Engineer: The target is an ArnR1-like winged helix-turn-helix domain-containing protein from Candidatus Bathyarchaeota archaeon, and the binder is a nanobody. Here are the sequences, numbered straight along each chain.

Target: MAVNKSSGNSHRGRLDIISDILEASRRKVRKTQLMYRCNLSFKQVEHYLGFLLERKLLCHVDGDPCTFKITSKGERFLQAYKSLLRLMG

Starting nanobody: QVQLVESGGGSVQPGESLRLSCQASGRISSLSSIAWYRQAPGKQRELVARIYRTGTKLYGDSAWGRFTISRDNTRNTVYLQMTSLNVEDTAVYYCNGARRLSEDPLDYDEYWGRGTQVTVSS

Predicted structure:
């Protein structure tokens, strides 16, 4: 598949990483799935998860502390970020 | 500068329980998260459990269902309650603390304890 990626993909900013995590969590996902899907190390995913949970952009699935899902606030953030990207493009 | 001191390690038989403690020199409430890692001989260090300032917890795959991380701010201590221990849990257990410095999740100070040995053998 041809992917039209800017040079920024080899040097993703934190908002790009947040967006990738939120996209990947539209259905419930495990930490290890986020690592693979978003190209994150153990340390990166642990700290990003902490940040997203604290901001309530992501939440645990009820009764399962190893599984995560995007919140409605996270959906709004993702839509806002994508709108900004469209304006820049 | 935060210092972290682990205690509670020791030798136990398979199926037994053990409780590790990590005491901080500064207030643990100032840290954005505190975690337990472990390193078995010949293996890489791995996450066991992490507790965030919000009280949210993250467990490693090998620990989920058997281990519980908890925090007591009045005692300035984080605990790891380990149950149903088996020989694969033999490792040095390290306390880790992180203080986030900005809105960038990867902009943090990190602190490590010296570790406490846990040995599970029959």
């Amino acid at each position: 598949m041809a992917v039209n990626k800017s040079s920024g993909n080899s040097h993703r900013g934190r908002l790009d990483i947040i967006s990738d995590i939120l996209e990947a969590s539209r259905r419930k996902v495990r930490k290890t799935q986020l690592m693979y899907r978003c190209n994150l190390s153990f340390k990166q995913v642990e700290h990003y998860l902490g940040f997203l949970l604290e901001r309530k952009l992501l939440c645990h699935v009820d009764g399962d502390p190893c599984t995560f899902k995007i919140t409605s606030k996270g959906e709004r953030f993702l839509q806002a970020y994508k709108s900004l990207l469209r304006l820049m493009g | 500068q935060v210092q972290l001191v682990e205690s509670g390690g020791g030798s136990v038989q398979p199926g037994e329980s053990l409780r590790l403690s990590c005491q901080a020199s500064g207030r643990i409430s100032s840290l954005s998260s505190i975690a337990w890692y472990r390193q078995a001989p010949g293996k890489q260090r791995e996450l066991v459990a992490r507790i965030y300032r919000t009280g949210t917890k993250l467990y490693g795959d090998s620990a989920w269902g058997r281990f519980t991380i908890s925090r007591d701010n009045t005692r300035n201590t984080v605990y790891l309650q380990m149950t149903s221990l088996n020989v694969e849990d033999t490792a040095v257990y390290y306390c880790n603390g992180a203080r986030r410095l900005s809105e960038d999740p990867l902009d943090y100070d990190e602190y490590w304890g010296r570790g406490t040995q846990v040995t599970v053998s029959s």

How does the starting design sit?

Analyst: Everything here, structures and binding effects alike, is computed, and nothing has been measured. In the model, CDR2 and CDR3 grip a largely helical face of the target. From CDR2, Arg50 forms a salt bridge with target Glu46, while Tyr52, Thr56 and Leu58 spread over Glu46, Gly50, Leu53 and neighbouring residues. From CDR3, Pro105 and Leu106 pack around target Tyr48, Tyr108 meets His47, and charged residues pair with target charges at the edges. Framework Trp64 rests on Pro65 and Cys66 of a target loop.

Engineer: Step 1 puts serine in place of Asp104 in CDR3. What is at stake?

Analyst: Asp104 lies against target Arg14. With serine, predicted binding is reduced, and the parent stays as it was. The model gives no reliable placement for Ser104, so its contacts can't be read. A likely reason is charge: serine can't offer Arg14 the negative partner that aspartate does.

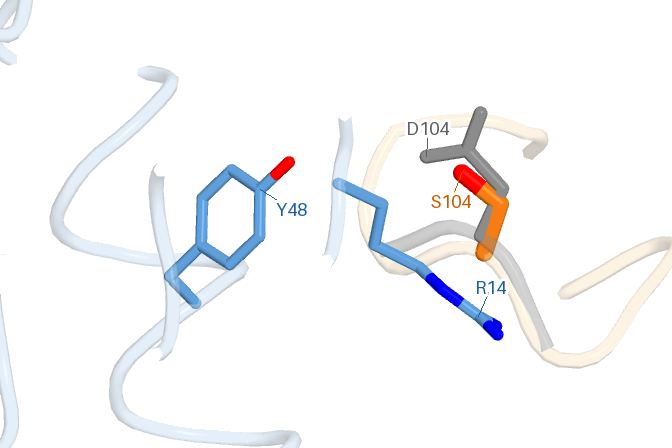
Asp104 (gray) and its serine replacement (orange), with target residues Arg14 and Tyr48 in blue. Only one of the repeated predictions is pictured each time, with dashes for its possible hydrogen bonds; a bond that most other predictions lack is treated as absent in the text.

Engineer: Step 2 stays in CDR3, with threonine in place of Tyr108.

Analyst: Tyr108 both hydrogen-bonds to target His47 and packs against it. Computed binding goes down with the substitution, so the parent is kept. Thr108 has no dependable modelled position. Threonine is much smaller and has no aromatic ring, which probably leaves His47 with less to pack on.

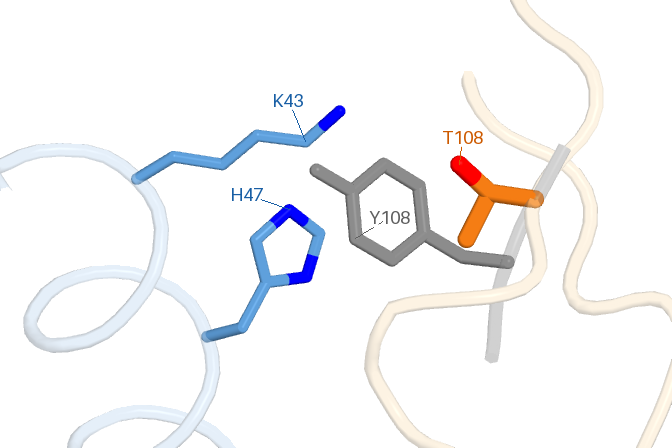
Threonine in place of Tyr108, shown with target residues Lys43 and His47.

Engineer: Step 3 keeps the charge but changes its carrier: lysine in place of Arg100, in CDR3.

Analyst: Arg100 forms a salt bridge with target Glu54, though it also sits near the like-charged Arg55. Predicted binding is essentially unchanged, and the parent is retained. Lys100 loses the salt bridge and remains near Arg55. Meanwhile, binder Tyr52 now packs on Glu54 and Thr54 hydrogen-bonds to it, which may offset the loss.

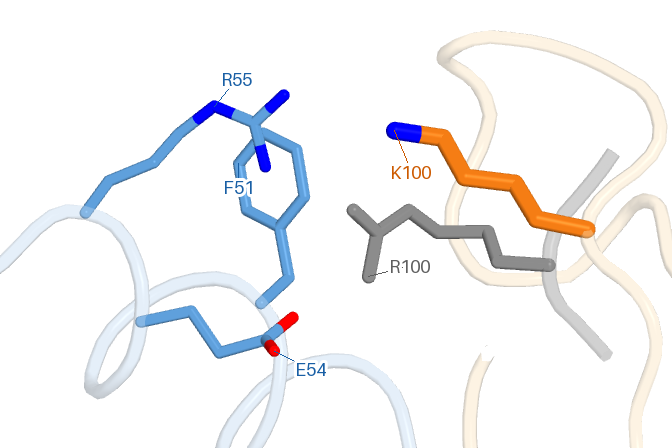
Lysine in place of Arg100, near target residues Phe51, Glu54 and Arg55.

Engineer: Step 4 makes two CDR3 substitutions together: glutamate in place of Pro105 and glutamine in place of Tyr108.

Analyst: Pro105 nestles among target Arg14, Tyr48 and Phe51, and Tyr108 holds His47 as before. The pair leaves predicted binding sharply reduced, and the parent doesn't change. Neither new side chain has a trustworthy position. Swapping two largely nonpolar surfaces for polar ones probably costs packing, but the shares of the two substitutions can't be separated.

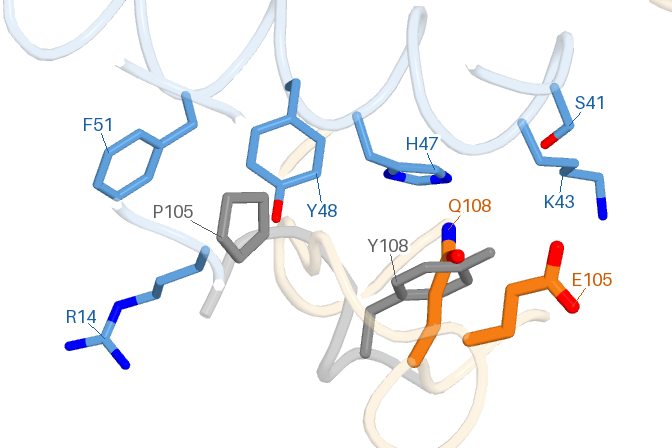
Glutamate in place of Pro105 and glutamine in place of Tyr108, laid onto the parent's pose, with target residues Arg14, Ser41, Lys43, His47, Tyr48 and Phe51.

Engineer: Step 5 moves to CDR2, with valine in place of Thr56.

Analyst: Thr56 packs on target Leu53 and His60. With valine, computed binding goes up, and this design becomes the parent. Val56 keeps Leu53 and exchanges His60 for Glu54. Tyr52 and Thr54 also pick up contacts with Glu54, although the backbone hydrogen bond from Lys57 to His60 disappears. Valine is the more hydrophobic residue, a plausible advantage beside Leu53.

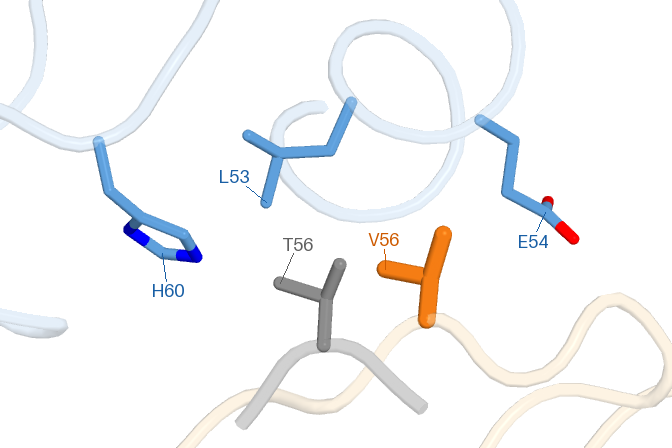
Valine in place of Thr56, with target residues Leu53, Glu54 and His60.

Engineer: Step 6 removes a single hydroxyl: phenylalanine in place of Tyr52, also in CDR2.

Analyst: Tyr52's side chain hydrogen-bonds to the backbone of target Glu46, and it packs on Gly50 and Glu54. Despite what that hydroxyl does, predicted binding is improved, and the phenylalanine is carried forward. Phe52 keeps both packing contacts without the hydrogen bond, while framework Tyr37 now packs on Lys43. Perhaps the polar group costs more to bury than its bond returns.

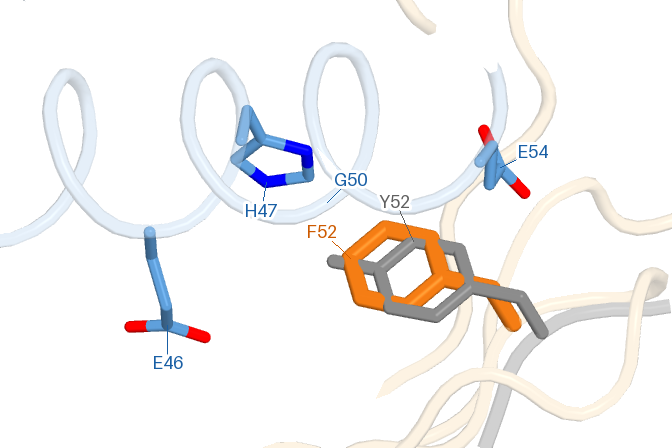
Phenylalanine in place of Tyr52, beside target residues Glu46, His47, Gly50 and Glu54.

Engineer: Step 7 tries methionine in place of Leu58, near the end of CDR2.

Analyst: Leu58 packs on target Glu46, Leu49 and Phe68. Methionine brings computed binding down, so the parent holds. Met58 still reaches Glu46 and Leu49, but it trades Phe68 for Leu53. Both side chains are hydrophobic, so polarity isn't the issue; losing the aromatic neighbour may be.

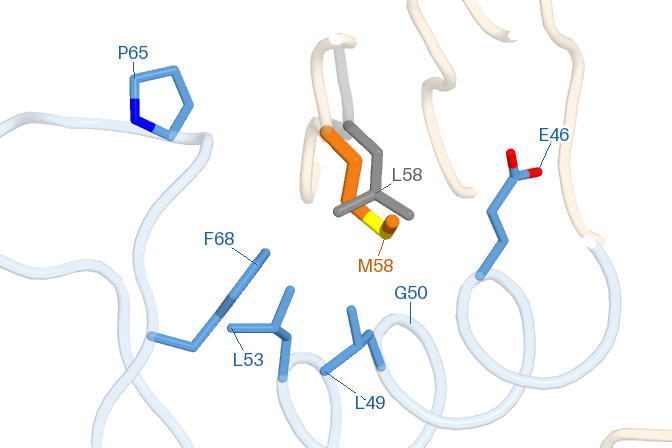
Methionine in place of Leu58, with target residues Glu46, Leu49, Gly50, Leu53, Pro65 and Phe68.

Engineer: Step 8 is another CDR3 pair: arginine in place of Glu103 and proline in place of Leu106.

Analyst: Glu103 forms a salt bridge with target Arg55, and Leu106 packs on Gln44 and Tyr48. Predicted binding is greatly reduced, and the parent remains. The model can't place either replacement with confidence. Arginine would set positive charge against Arg55, a likely penalty, but proline may matter too, and this step can't divide the blame.

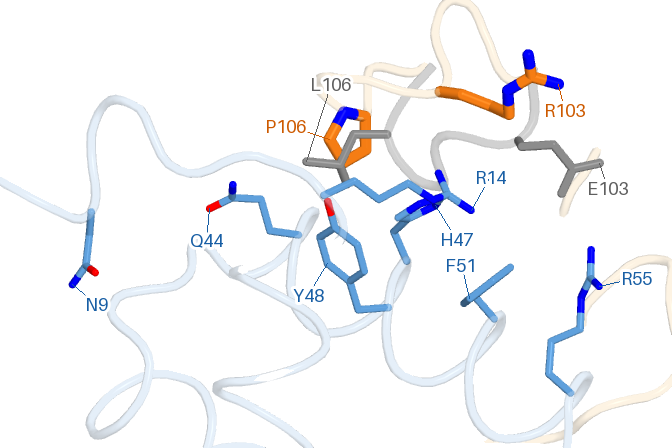
Arginine in place of Glu103 and proline in place of Leu106, with target residues Asn9, Arg14, Gln44, His47, Tyr48, Phe51 and Arg55.

Engineer: Step 9 spans both loops: tryptophan in place of Phe52 in CDR2 and alanine in place of Leu106 in CDR3.

Analyst: Phe52 packs on target Gly50 and Glu54, Leu106 on Gln44 and Tyr48. Together the substitutions send computed binding up, and the pair enters the parent. Trp52 adds Glu46 to its contacts, and the small Ala106 still touches both of its old neighbours. Arg50 also packs on His47, and Asp104 hydrogen-bonds to Tyr48. Against that, Glu103 loses its salt bridge with Arg55, Tyr37 its contact with Lys43, and Leu58 its contact with Leu49. Tryptophan's larger aromatic surface may help, but neither change can be credited alone.

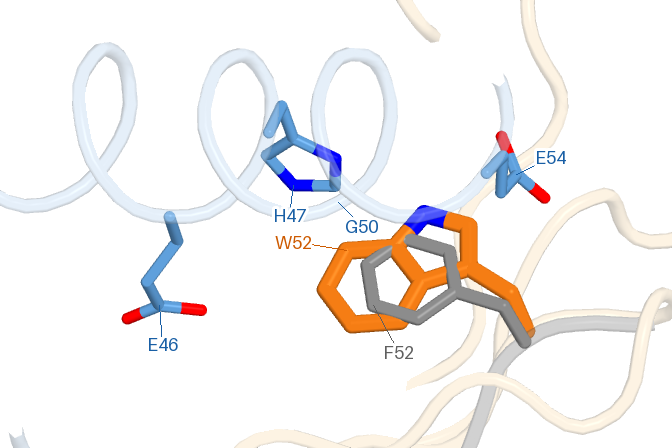
Tryptophan in place of Phe52, with target residues Glu46, His47, Gly50 and Glu54.

Engineer: Step 10 puts lysine in place of Arg50, at the start of CDR2. The charge is the same again.

Analyst: Arg50 has a salt bridge with target Glu46 and packs on His47. Predicted binding is reduced, and the parent stands. Yet Lys50 keeps the salt bridge and hydrogen-bonds to His47, while Tyr37 regains Lys43. One possible cost is that Arg100 now lies close to the like-charged Arg55; otherwise the contacts don't explain the drop.

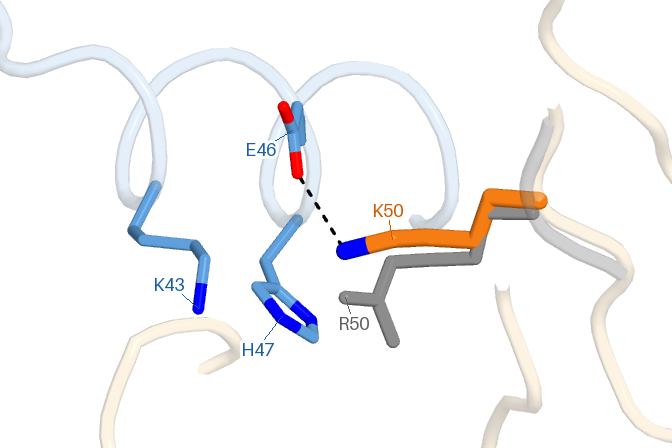
Lysine in place of Arg50, with target residues Lys43, Glu46 and His47.

Engineer: Step 11 returns to CDR3, with phenylalanine in place of Tyr108.

Analyst: In the current parent, Tyr108 packs on target His47 but no longer hydrogen-bonds to it. The substitution makes no real difference to predicted binding, and the parent is left alone. Phe108 keeps His47 and adds Lys43. With the ring preserved, the hydroxyl seems to contribute little here.

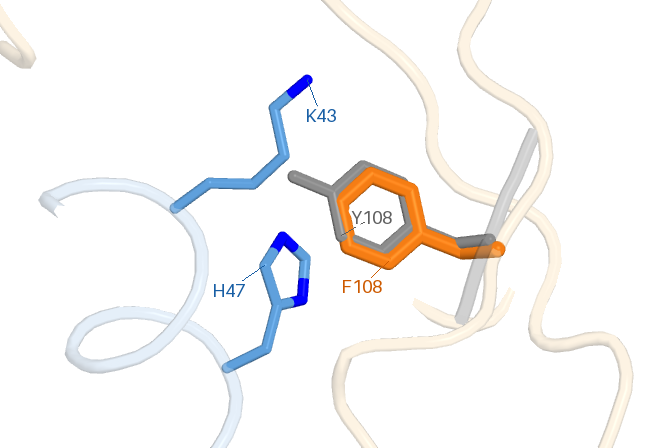
Phenylalanine in place of Tyr108, with target residues Lys43 and His47.

Engineer: Step 12 tests proline in place of Tyr108.

Analyst: The contact at stake is again the packing on target His47. Computed binding goes down steeply, and the parent is unchanged. No credible position emerges for Pro108. Proline restricts the backbone, so it may disturb the shape of the loop as well as remove the ring.

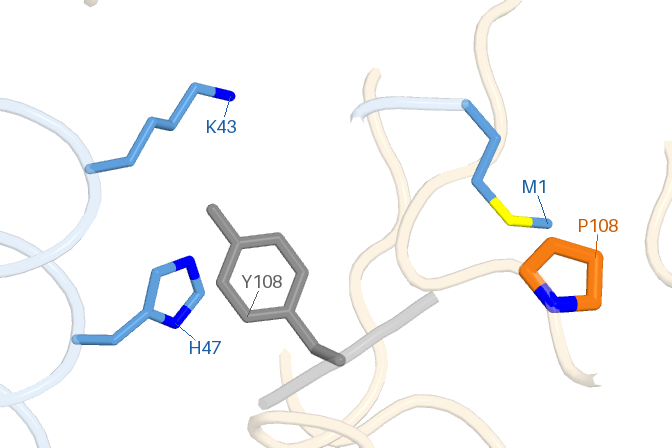
Proline in place of Tyr108, laid onto the parent's pose, with target residues Met1, Lys43 and His47.

Engineer: Step 13 places histidine at the CDR2 position where methionine was tried, in place of Leu58.

Analyst: Leu58 now packs on target Glu46 and Phe68. With histidine, predicted binding falls a long way, so leucine stays in the parent. His58 can't be placed reliably. Its polar ring is probably a poor substitute for a greasy side chain next to Phe68.

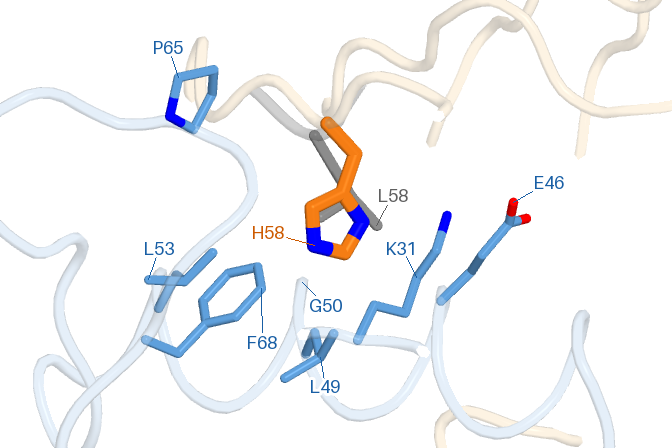
Histidine in place of Leu58, with target residues Lys31, Glu46, Leu49, Gly50, Leu53, Pro65 and Phe68.

Engineer: Step 14 pairs two CDR2 substitutions: glycine in place of Thr54 and leucine in place of Val56.

Analyst: Thr54 hydrogen-bonds to target Glu54 and packs on it; Val56 covers Leu53 and Glu54. The pair produces a large drop in computed binding, and the parent is kept. Gly54 makes no lasting contact with the target. Leu56 holds its neighbours and adds Gly50, and Asp104 packs on Arg14. Losing threonine's side chain is a likely contributor, but leucine's part is unresolved.

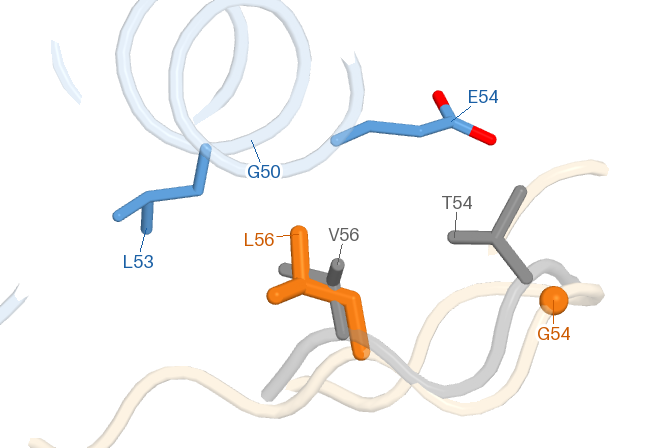
Glycine in place of Thr54 and leucine in place of Val56, with target residues Gly50, Leu53 and Glu54.

Engineer: Step 15 goes bigger at one of those positions: tyrosine in place of Val56.

Analyst: Val56 is the compact residue against target Leu53 and Glu54. Predicted binding is strongly reduced, and valine remains in the parent. The modelled position of Tyr56 is too uncertain to interpret. Tyrosine is far bulkier, and the site may simply lack room for it.

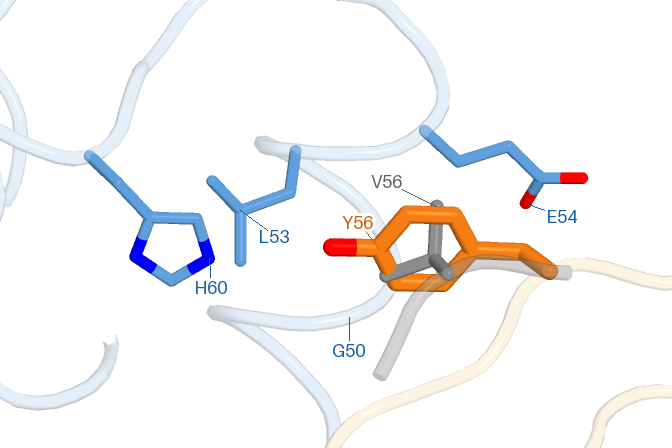
Tyrosine in place of Val56, with target residues Gly50, Leu53, Glu54 and His60.

Engineer: Step 16 puts valine in place of Tyr108 in CDR3.

Analyst: Tyr108 still has its packing on target His47. Computed binding goes up, and valine joins the parent. Val108 keeps the His47 contact, even as Glu110 loses its salt bridge with Lys43. A small hydrophobic side chain appears sufficient here, though the contacts alone don't show why it should beat an aromatic ring.

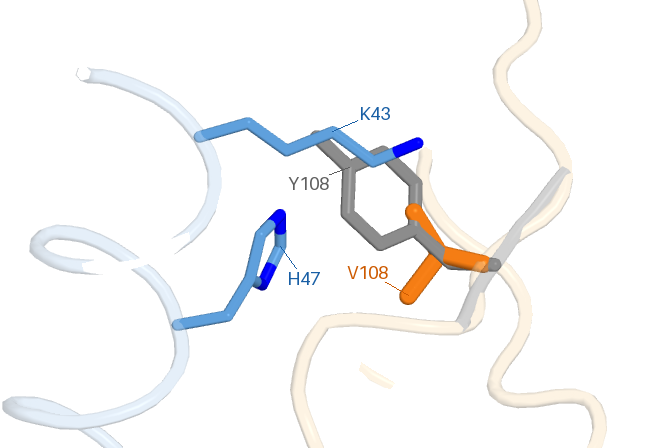
Valine in place of Tyr108, with target residues Lys43 and His47.

Engineer: Step 17 revisits Leu58 in CDR2, this time with phenylalanine.

Analyst: Leu58 packs on target Glu46 and Phe68. Predicted binding is reduced, and the parent keeps its leucine. Phe58 actually gains contacts, touching Lys31 and Leu49 as well, while Pro105 loses Arg14. The added bulk may disturb the fit elsewhere, but the contact list doesn't settle it.

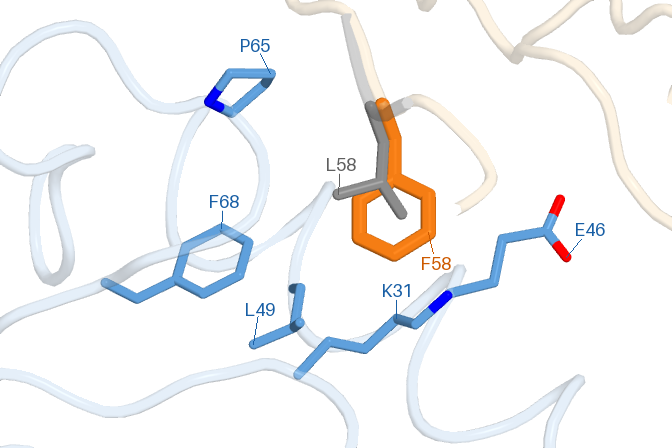
Phenylalanine in place of Leu58, with target residues Lys31, Glu46, Leu49, Pro65 and Phe68.

Engineer: Which design finishes as the overall best?

Analyst: The one from step 16. It carries Trp52, Val56, Ala106 and Val108, and its predicted binding is far better than the starting design's.

Final nanobody: QVQLVESGGGSVQPGESLRLSCQASGRISSLSSIAWYRQAPGKQRELVARIWRTGVKLYGDSAWGRFTISRDNTRNTVYLQMTSLNVEDTAVYYCNGARRLSEDPADVDEYWGRGTQVTVSS

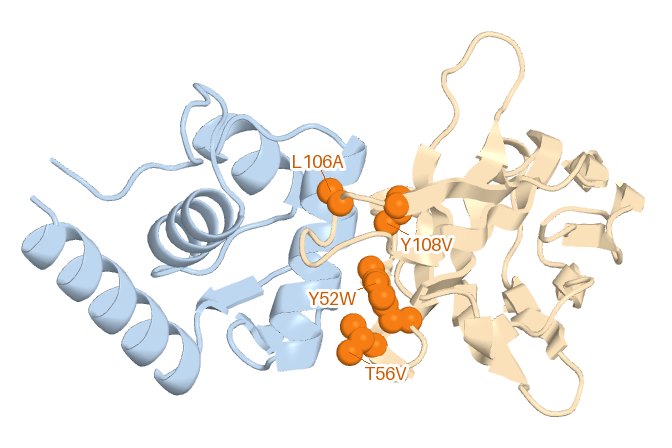
The whole final complex, with the target in pale blue, the binder in pale orange and the side chains that differ from the start as orange spheres.

Engineer: So what does this target want from a binder?

Analyst: The predictions favor a mostly hydrophobic centre with well-placed polar contacts around it. In CDR2, position 52 favors an aromatic side chain over Gly50 and Glu54: phenylalanine improves on tyrosine, while tryptophan's gain came alongside Ala106. Position 56 favors compact valine by Leu53, not tyrosine. Position 58 favors leucine beside Glu46 and Phe68; methionine, phenylalanine and especially histidine all lose ground. Arginine is preferred to lysine at 50, facing Glu46 and His47. Thr54 is worth keeping for Glu54, though its loss was tested only together with leucine at 56.

In CDR3, position 108 favors a hydrophobic side chain against His47, with valine ahead of tyrosine and phenylalanine; threonine and proline do worse. Aspartate beats serine at 104, near Arg14 and Tyr48. Alanine is accepted at 106, at least alongside Trp52. Keeping Pro105 and avoiding positive charge at 103 look prudent, but both rest on paired substitutions. Position 100 tolerates either arginine or lysine.